# Designing a nanobody against a FinO-like protein

The target is a bacterial fertility inhibition FinO-like protein, or possibly one domain of it. The site spans several strands, neighboring loops and a lysine-rich helical edge.

Target sequence: MPVVGKMEVIIKISEFPEDVKTITNNWKEFVVEADGKQITITAKPKMFNKIEQAKQQFPQWVAAINGKIGDMDEKGFSLVDASIQVFEKKPKPEAATQLAS

The binder is a 114-residue nanobody (VHH), which starts as: QVQLQESGGGLVQAGGSLRLSCAASGSISSMYFMGWYRQAPGKQREFVAISAGDFTYDAGSVKGRFTISRDNAKNTVYLQMNSLEPEDTAVYYCNVNTSDDEYWGQGTQVTVSA

The predicted pose of the binder on its target:
Amino acid sequence: MPVVGKMEVIIKISEFPEDVKTITNNWKEFVVEADGKQITITAKPKMFNKIEQAKQQFPQWVAAINGKIGDMDEKGFSLVDASIQVFEKKPKPEAATQLAS
Amino acid sequence: QVQLQESGGGLVQAGGSLRLSCAASGSISSMYFMGWYRQAPGKQREFVAISAGDFTYDAGSVKGRFTISRDNAKNTVYLQMNSLEPEDTAVYYCNVNTSDDEYWGQGTQVTVSA
């Protein structure tokens, strides 16, 4: 018998997803490639709007995405009912001037 | 519905430390993020730090000085603030982000005197 465990999955992206689909109830669906897997993410409009707003407001940004792991296939898995939080990504002033090499 | 209660703010001298707490209660059955934002007088609210499980991320302006941590059993997030500077003076807001909605606390004042 397998032991009972707890899984936590965080997907991080810094680019706006391509080919975003609108599905039932105006939910958004998009695919992220992470660690060689295709992760199909579904999120409610209010959560997806955070990424849209970040793209409009920040030249660099990060979205952190978690959710429930759903269906799996040979390419990857789905991450359903996602929660999305977005942050502006600012380069460190000292690091930006020193990392020219 | 999620209710948030912040505590731990106050007045502290520059170089000092404070620890903020935010306890979440209510219907928090989905995966979620907890974190901290702040708003200084006359400025826009800005991101400070966020936690989800073992994942953490903090703003560059507080990196190395502030540490976010989380007690999942109590649905409580903490912000340990060290080496405080007068520019850290602000109202600090707890934030919880679920799959459905985003929730904010009422805020706790942190004042850092020179």

Numbering is sequential along each chain and follows no antibody scheme. The target's strands and loops offer nonpolar Ile10, Ala64 and Phe87 alongside polar Asn66, Ser83 and Gln85, a surface met largely by the binder's CDR1 and CDR2 loops. CDR3 reaches target Lys44 and the helix bearing Lys46, Met47 and Lys50. All structures and binding outcomes here come from computation, not measurement.

1. The first candidate makes the mutation F55W in CDR2, where the phenylalanine rests against target Ile10 and Ala64. It ranks better than the starting design and becomes the running best. Tryptophan keeps both partners, and binder Glu102 gains a hydrogen bond to target Gln85. The larger ring probably covers this nonpolar patch more fully.

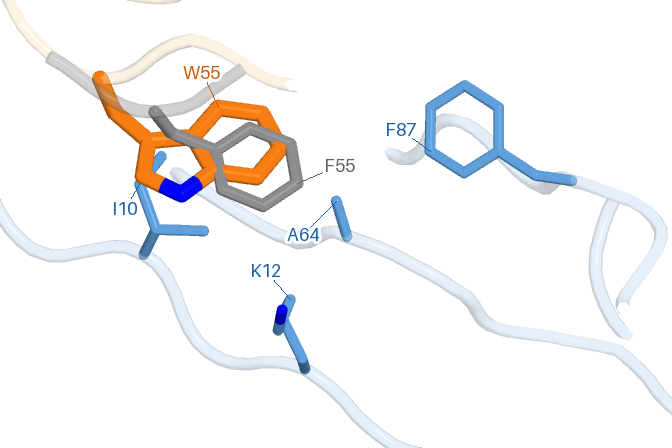
F55W is shown beside target Ile10, Lys12, Ala64 and Phe87, with the old side chain gray, the new one orange and target residues blue. Here and below, any dashes link polar atoms that lie close in one sampled model; the description keeps to bonds found in a majority of the models.

2. Next come D54E, N95H, N97G and D100E together. In CDR2, Asp54 has a backbone hydrogen bond to the like-charged target Glu8. In CDR3, Asn95 hydrogen-bonds to target Gln85; Asn97 touches target Met47 and bonds to Lys50, Ser83 and Ile84; and Asp100 forms a salt bridge with target Lys44, close to Asp81. The combination is computed to be favorable, and all four are kept. Glu54 and Gly97 retain backbone bonds, His95 only grazes target Gln85, and Glu100 lies against target Lys44. Relief of repulsion from target Glu8 and Asp81 may outweigh the lost bonds, though no single mutation can be credited.

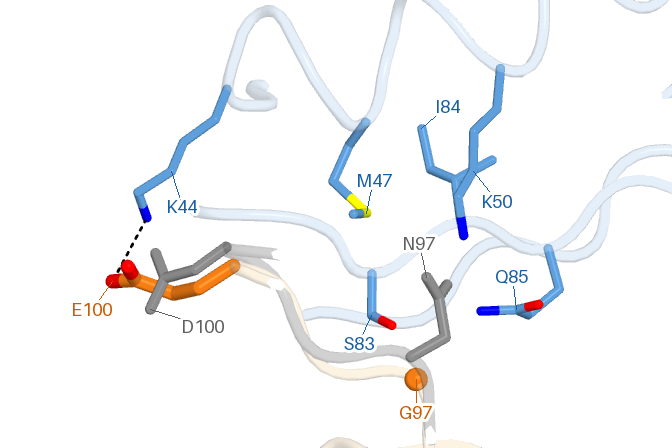
N97G and D100E appear with target Lys44, Met47, Lys50 and Ser83.

3. This candidate combines G97M, E100I and D101E in CDR3. Gly97 has a backbone hydrogen bond to target Ser83, Glu100 contacts target Lys44, and Asp101 forms a salt bridge with target Lys46. It ranks far worse, so the running best stands. The prediction cannot place the binder reliably, leaving no contacts from which to assign blame.

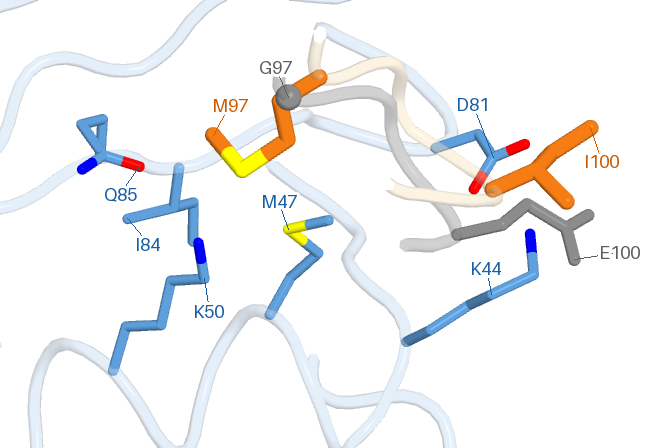
G97M and E100I appear with target Lys44, Met47, Lys50 and Asp81.

4. S99W enlarges a CDR3 serine that hydrogen-bonds to target Asp81 and touches Ser83. The ranking is essentially unchanged, and serine stays. Tryptophan reaches target Trp27, Lys44 and Asp81, but the serine's hydrogen bond disappears, as does the one between binder Gly97 and target Ser83. Added surface contact may roughly offset these losses.

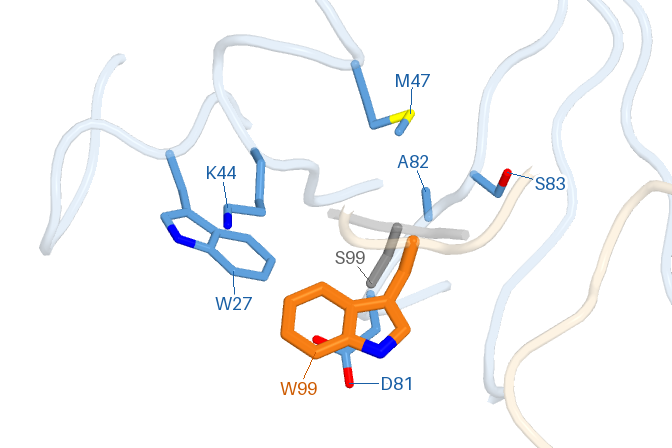
S99W is drawn among target Trp27, Lys44, Asp81 and Ser83.

5. S99G removes that same side chain from beside target Asp81 and Ser83. The mutation is computed to be unfavorable and is dropped. Glycine makes only glancing contacts, although binder Met31 gains a backbone hydrogen bond to target Asn66. Unlike tryptophan, glycine seems to offer too little in exchange for the serine's bond, and it may also loosen the loop.

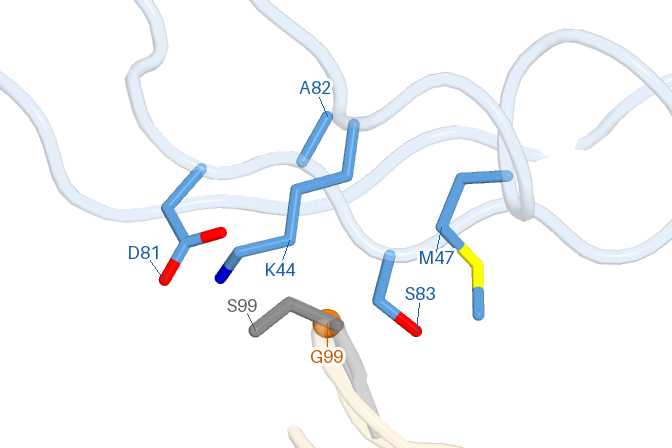
S99G is drawn among target Lys44, Asp81, Ala82 and Ser83.

6. Back in CDR2, W55Q replaces the tryptophan that now covers target Ile10, Lys12 and Ala64. This candidate ranks far worse and is discarded. Glutamine reaches only Ile10. Binder Phe33 also loses contact with target Ile10, and backbone bonding to target Ser83 shifts from binder Gly97 and Thr98 to Ser99. A flexible polar amide is probably a poor cover for a largely nonpolar patch.

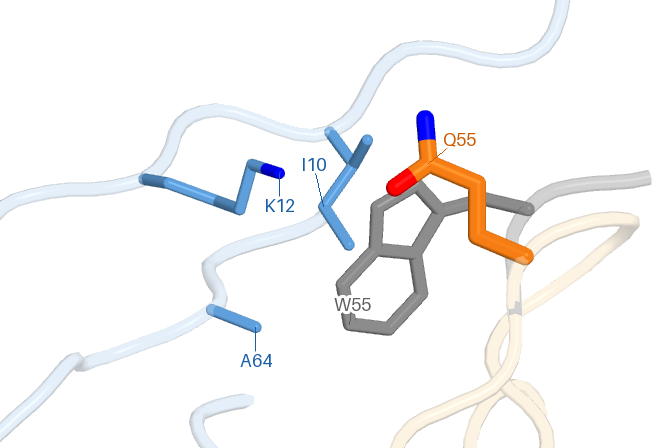
W55Q is shown with target Ile10, Lys12 and Ala64.

7. W55L puts a branched hydrocarbon in place of the same ring over target Ile10, Lys12 and Ala64. The result is computed to be strongly unfavorable, so Trp55 remains. Leucine, too, contacts only Ile10. Hydrophobicity alone appears insufficient, and the position likely needs a broad, flat side chain that extends to Ala64.

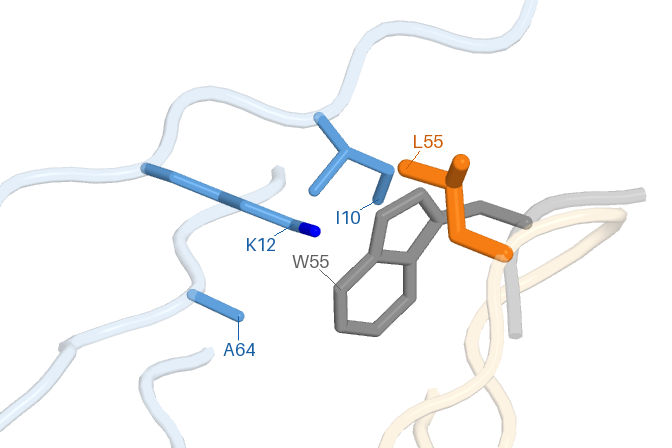
W55L is shown with target Ile10, Lys12 and Ala64.

8. E102D shortens a CDR3 acid that has a salt bridge to target Lys50 and a hydrogen bond to target Gln85. It ranks better and joins the running best. Aspartate makes the same interactions, so the contacts do not explain the gain. One possibility is that a shorter side chain gives up less freedom of motion on binding.

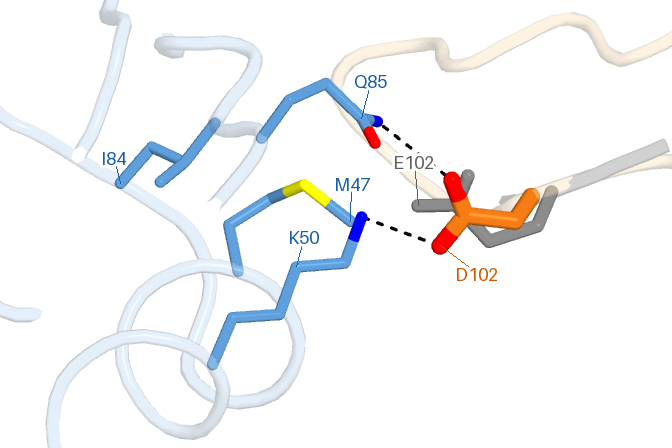
E102D appears beside target Met47, Lys50, Ile84 and Gln85.

9. In CDR1, Y32F takes the hydroxyl off a tyrosine currently lying against target Asn66, Gly67 and Ser83. The computed effect is neutral, and tyrosine is retained. Phenylalanine just brushes Asn66, and binder Glu54 loses its packing against target Glu8. Neither the hydroxyl nor these contacts seem to contribute much.

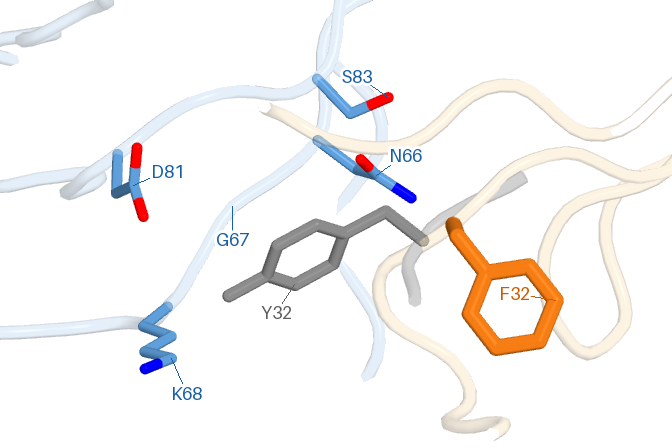
Y32F appears beside target Asn66, Gly67 and Ser83.

10. E100K reverses the charge of the CDR3 residue resting on target Lys44. The candidate ranks level with the running best and is not adopted. Lys100 only skims target Lys44, Lys46 and Met47. Binder Trp55 and Ser99 gain contact with target Lys12 and Ser83, respectively, while binder Glu54 eases off target Glu8. A flexible lysine can perhaps turn away from nearby positive charges at little cost.

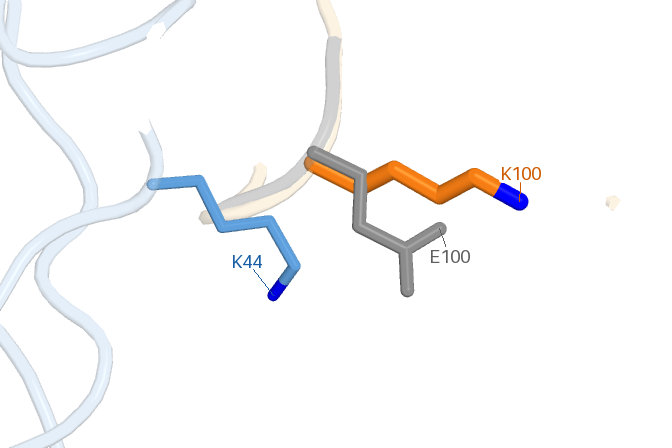
E100K is drawn with target Lys44.

11. With D102V, a nonpolar side chain replaces the acid that bonds to target Lys50 and Gln85. The ranking is far worse, and Asp102 stays. Valine can form neither the salt bridge nor the hydrogen bond, and a new contact between binder Phe33 and target Ile84 does not compensate. Negative charge appears to matter much more here than at binder position 100.

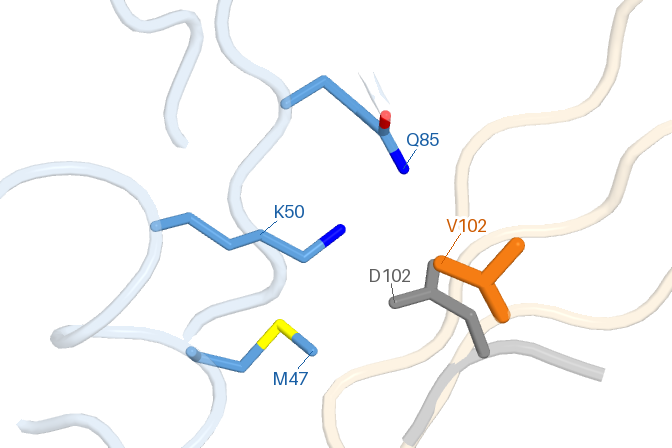
D102V is drawn with target Met47, Lys50 and Gln85.

12. G53R, G97V and D101E arrive together. Gly53 in CDR2 hardly meets target Glu8, Gly97 has its backbone bond to target Ser83, and Asp101 pairs with target Lys46. The set is computed to be favorable and becomes the running best. Val97 now sits against target Met47, Glu101 keeps the salt bridge, and Arg53 and Trp55 gain backbone bonds to target Glu8. Target Gln85 trades its hydrogen bond with binder Asp102 for one with framework Tyr37, and binder Phe33 shifts from target Ile10 to Ile84. Valine's nonpolar contact is a plausible contributor, but it is not isolated. D101E is evidently tolerable here, which suggests it was not the sole problem in candidate 3.

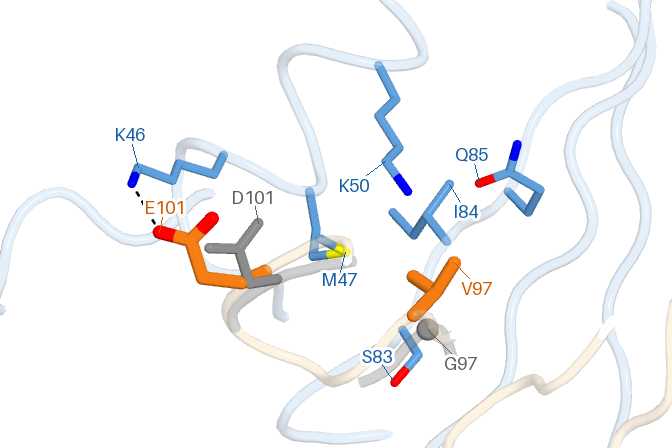
G97V and D101E are shown with target Lys46, Met47, Lys50 and Ser83.

13. F33L changes a CDR1 ring lying across target Ala64, Asn66, Ser83 and Ile84. This candidate ranks worse and is set aside. Leucine makes only faint contact with target Asn66, Ser83 and Gln85, and binder Ser99 loses a backbone bond to Ser83. The flat ring probably spans these strands in a way leucine cannot.

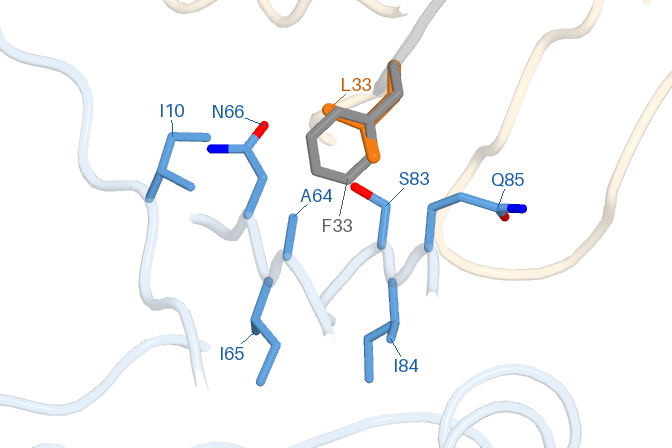
F33L is shown with target Ala64, Asn66, Ser83 and Ile84.

14. M31E introduces an acid in CDR1, where methionine lies against target Asn66 and Gly67 and has a backbone bond to target Ser83. It is computed to be unfavorable, so methionine is kept. Glu31 has only a backbone bond to Asn66. Binder Arg53 and Trp55 lose their bonds to target Glu8, which now lies near the like charge of binder Glu54. Lost packing and a disturbed CDR2 may both contribute.

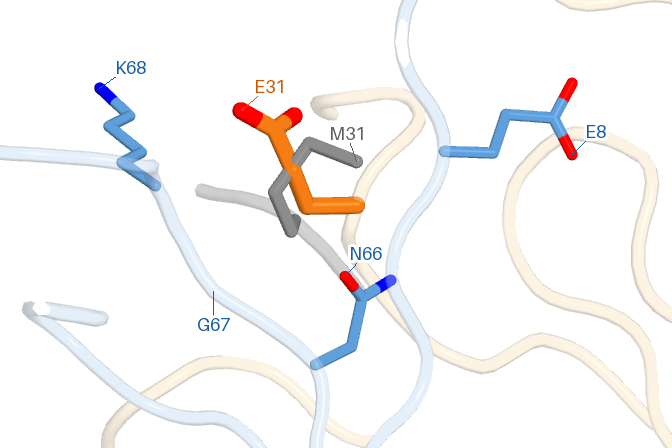
M31E appears with target Glu8, Asn66, Gly67 and Lys68.

15. Another combination makes S30G and F33R in CDR1 and T98K in CDR3. Ser30 lightly touches target Asp81 and Ser83, Thr98 grazes target Met47 and Ser83, and Phe33 spans the target's strands from Ala64 to Ile84. The candidate ranks far worse, and none is kept. No dependable binding arrangement emerges. Losing the ring is a reasonable suspect given F33L, but the other mutations could share responsibility.

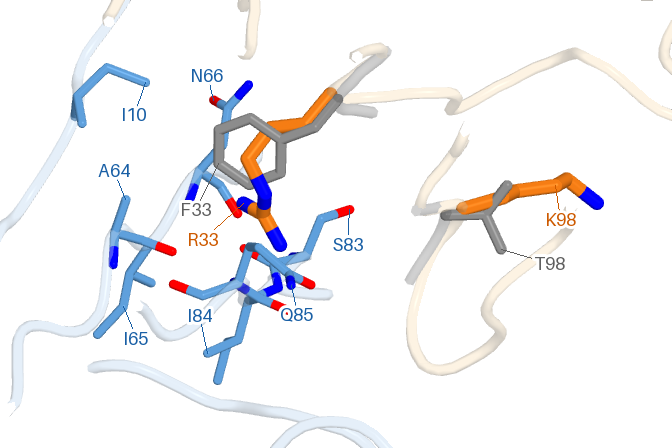
F33R and T98K are laid onto the running best's pose, with target Ala64, Asn66, Ser83 and Ile84.

16. S99D puts a charge where the CDR3 serine hydrogen-bonds to target Asp81 and has a backbone bond to target Ser83. The ranking scarcely moves, leaving the running best as it is. Aspartate gives up those bonds and forms a salt bridge with target Lys44, while sitting against the negative Asp81. The gain and the costs plausibly cancel.

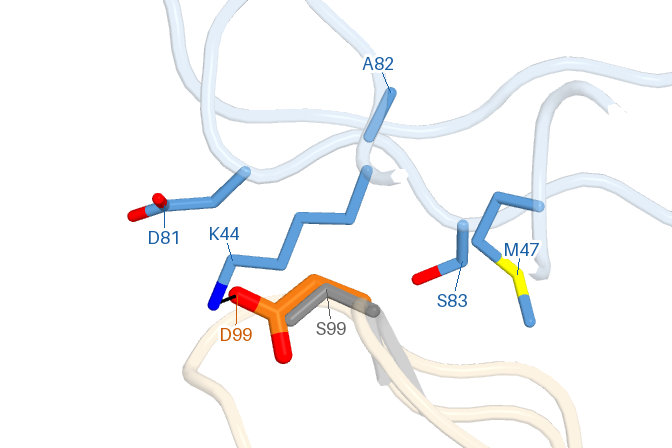
S99D is drawn among target Lys44, Asp81 and Ser83.

17. R53V exchanges the CDR2 arginine, linked to target Glu8 by a backbone hydrogen bond, for a small uncharged residue. It is computed to be neutral and is not carried forward. Valine makes the same backbone bond, suggesting that arginine's charge and length add little.

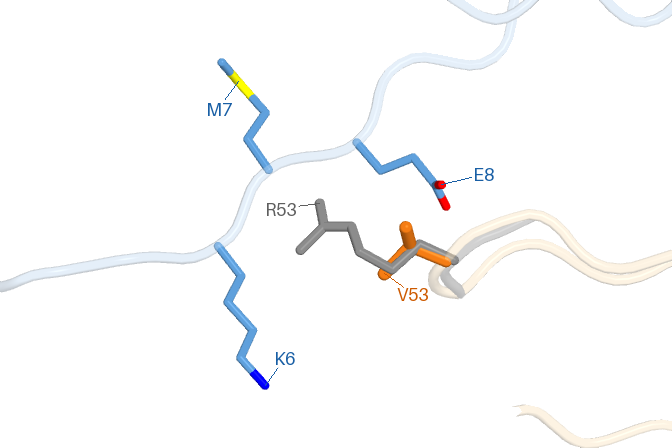
R53V appears beside target Lys6, Met7 and Glu8.

18. Y32G deletes the side chain of a CDR1 tyrosine that by now only brushes target Asn66 and Ser83. The candidate ranks about the same, and Tyr32 stays. Glycine keeps those light contacts, though binder Met31 no longer rests against Asn66. Together with Y32F, this suggests that position 32 is peripheral, unlike its neighbor Phe33.

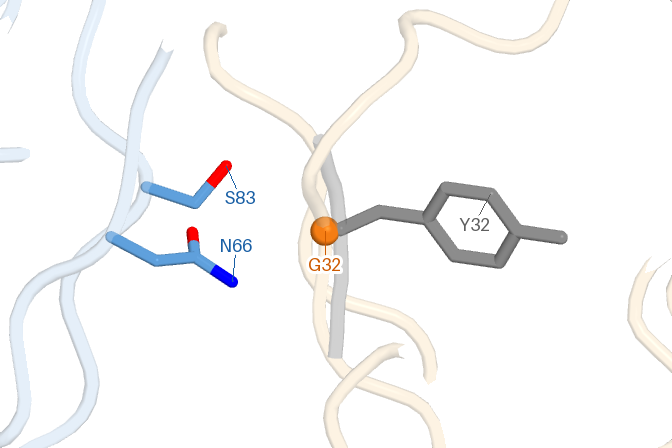
Y32G appears beside target Asn66 and Ser83.

19. R53G, W55F and E100D restore three starting residues. Arg53 and Trp55 have backbone bonds to target Glu8, Trp55 covers target Ile10 and Ala64, and Glu100 now forms a salt bridge with target Lys44. The reversal is computed to be strongly unfavorable and is rejected. Asp100 keeps the bridge, but those bonds to Glu8 vanish, Phe55 reaches only Ile10, and binder Met31 loses its hold on target Asn66, Gly67 and Ser83. The smaller ring is a likely contributor given candidate 1, although these effects cannot be separated.

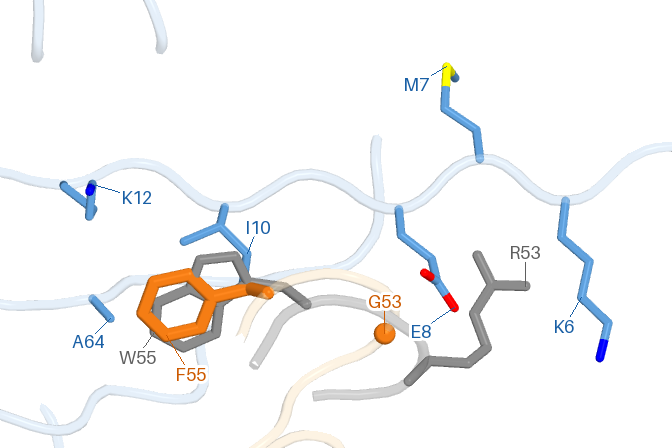
W55F and R53G are shown with target Glu8, Ile10, Lys12 and Ala64.

The best design overall is candidate 12, which ranks far better than the start and has a confidently predicted interface. Relative to the start, it carries G53R, D54E, F55W, N95H, N97V, D100E, D101E and E102D.

Final sequence: QVQLQESGGGLVQAGGSLRLSCAASGSISSMYFMGWYRQAPGKQREFVAISAREWTYDAGSVKGRFTISRDNAKNTVYLQMNSLEPEDTAVYYCHVVTSEEDYWGQGTQVTVSA

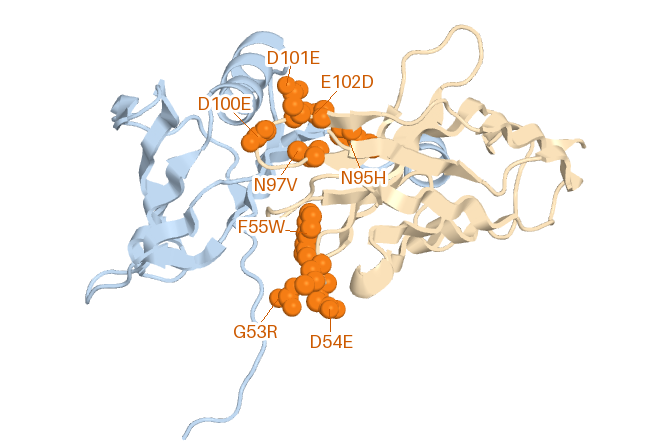
The whole final complex shows the target in pale blue and the binder in pale orange, with side chains that differ from the start as orange spheres.

Against this target, the predictions favor broad rings over the strands and acids toward the helix. On the binder, that means tryptophan at 55 over target Ile10 and Ala64, phenylalanine at 33 across the strands, and an acid at 102, preferably aspartate, facing target Lys50. Methionine at 31 is favored over glutamate beside target Asn66 and Gly67.

The best model also pairs binder Val97 with target Met47 and binder Glu101 with target Lys46, though these were tested only in combination. Binder Phe47, Ile50 and Tyr57 surround target Phe87 but were never varied. Binder positions 32, 53 and 100 tolerate the single mutations tried, while 99 accepts serine, tryptophan or aspartate.

The predictions disfavor leucine at 33 or 55, glutamine at 55, glycine at 99 and valine at 102. Where the binder presents a broad ring or a well-placed charge, a smaller nonpolar substitute is not expected to bind as well.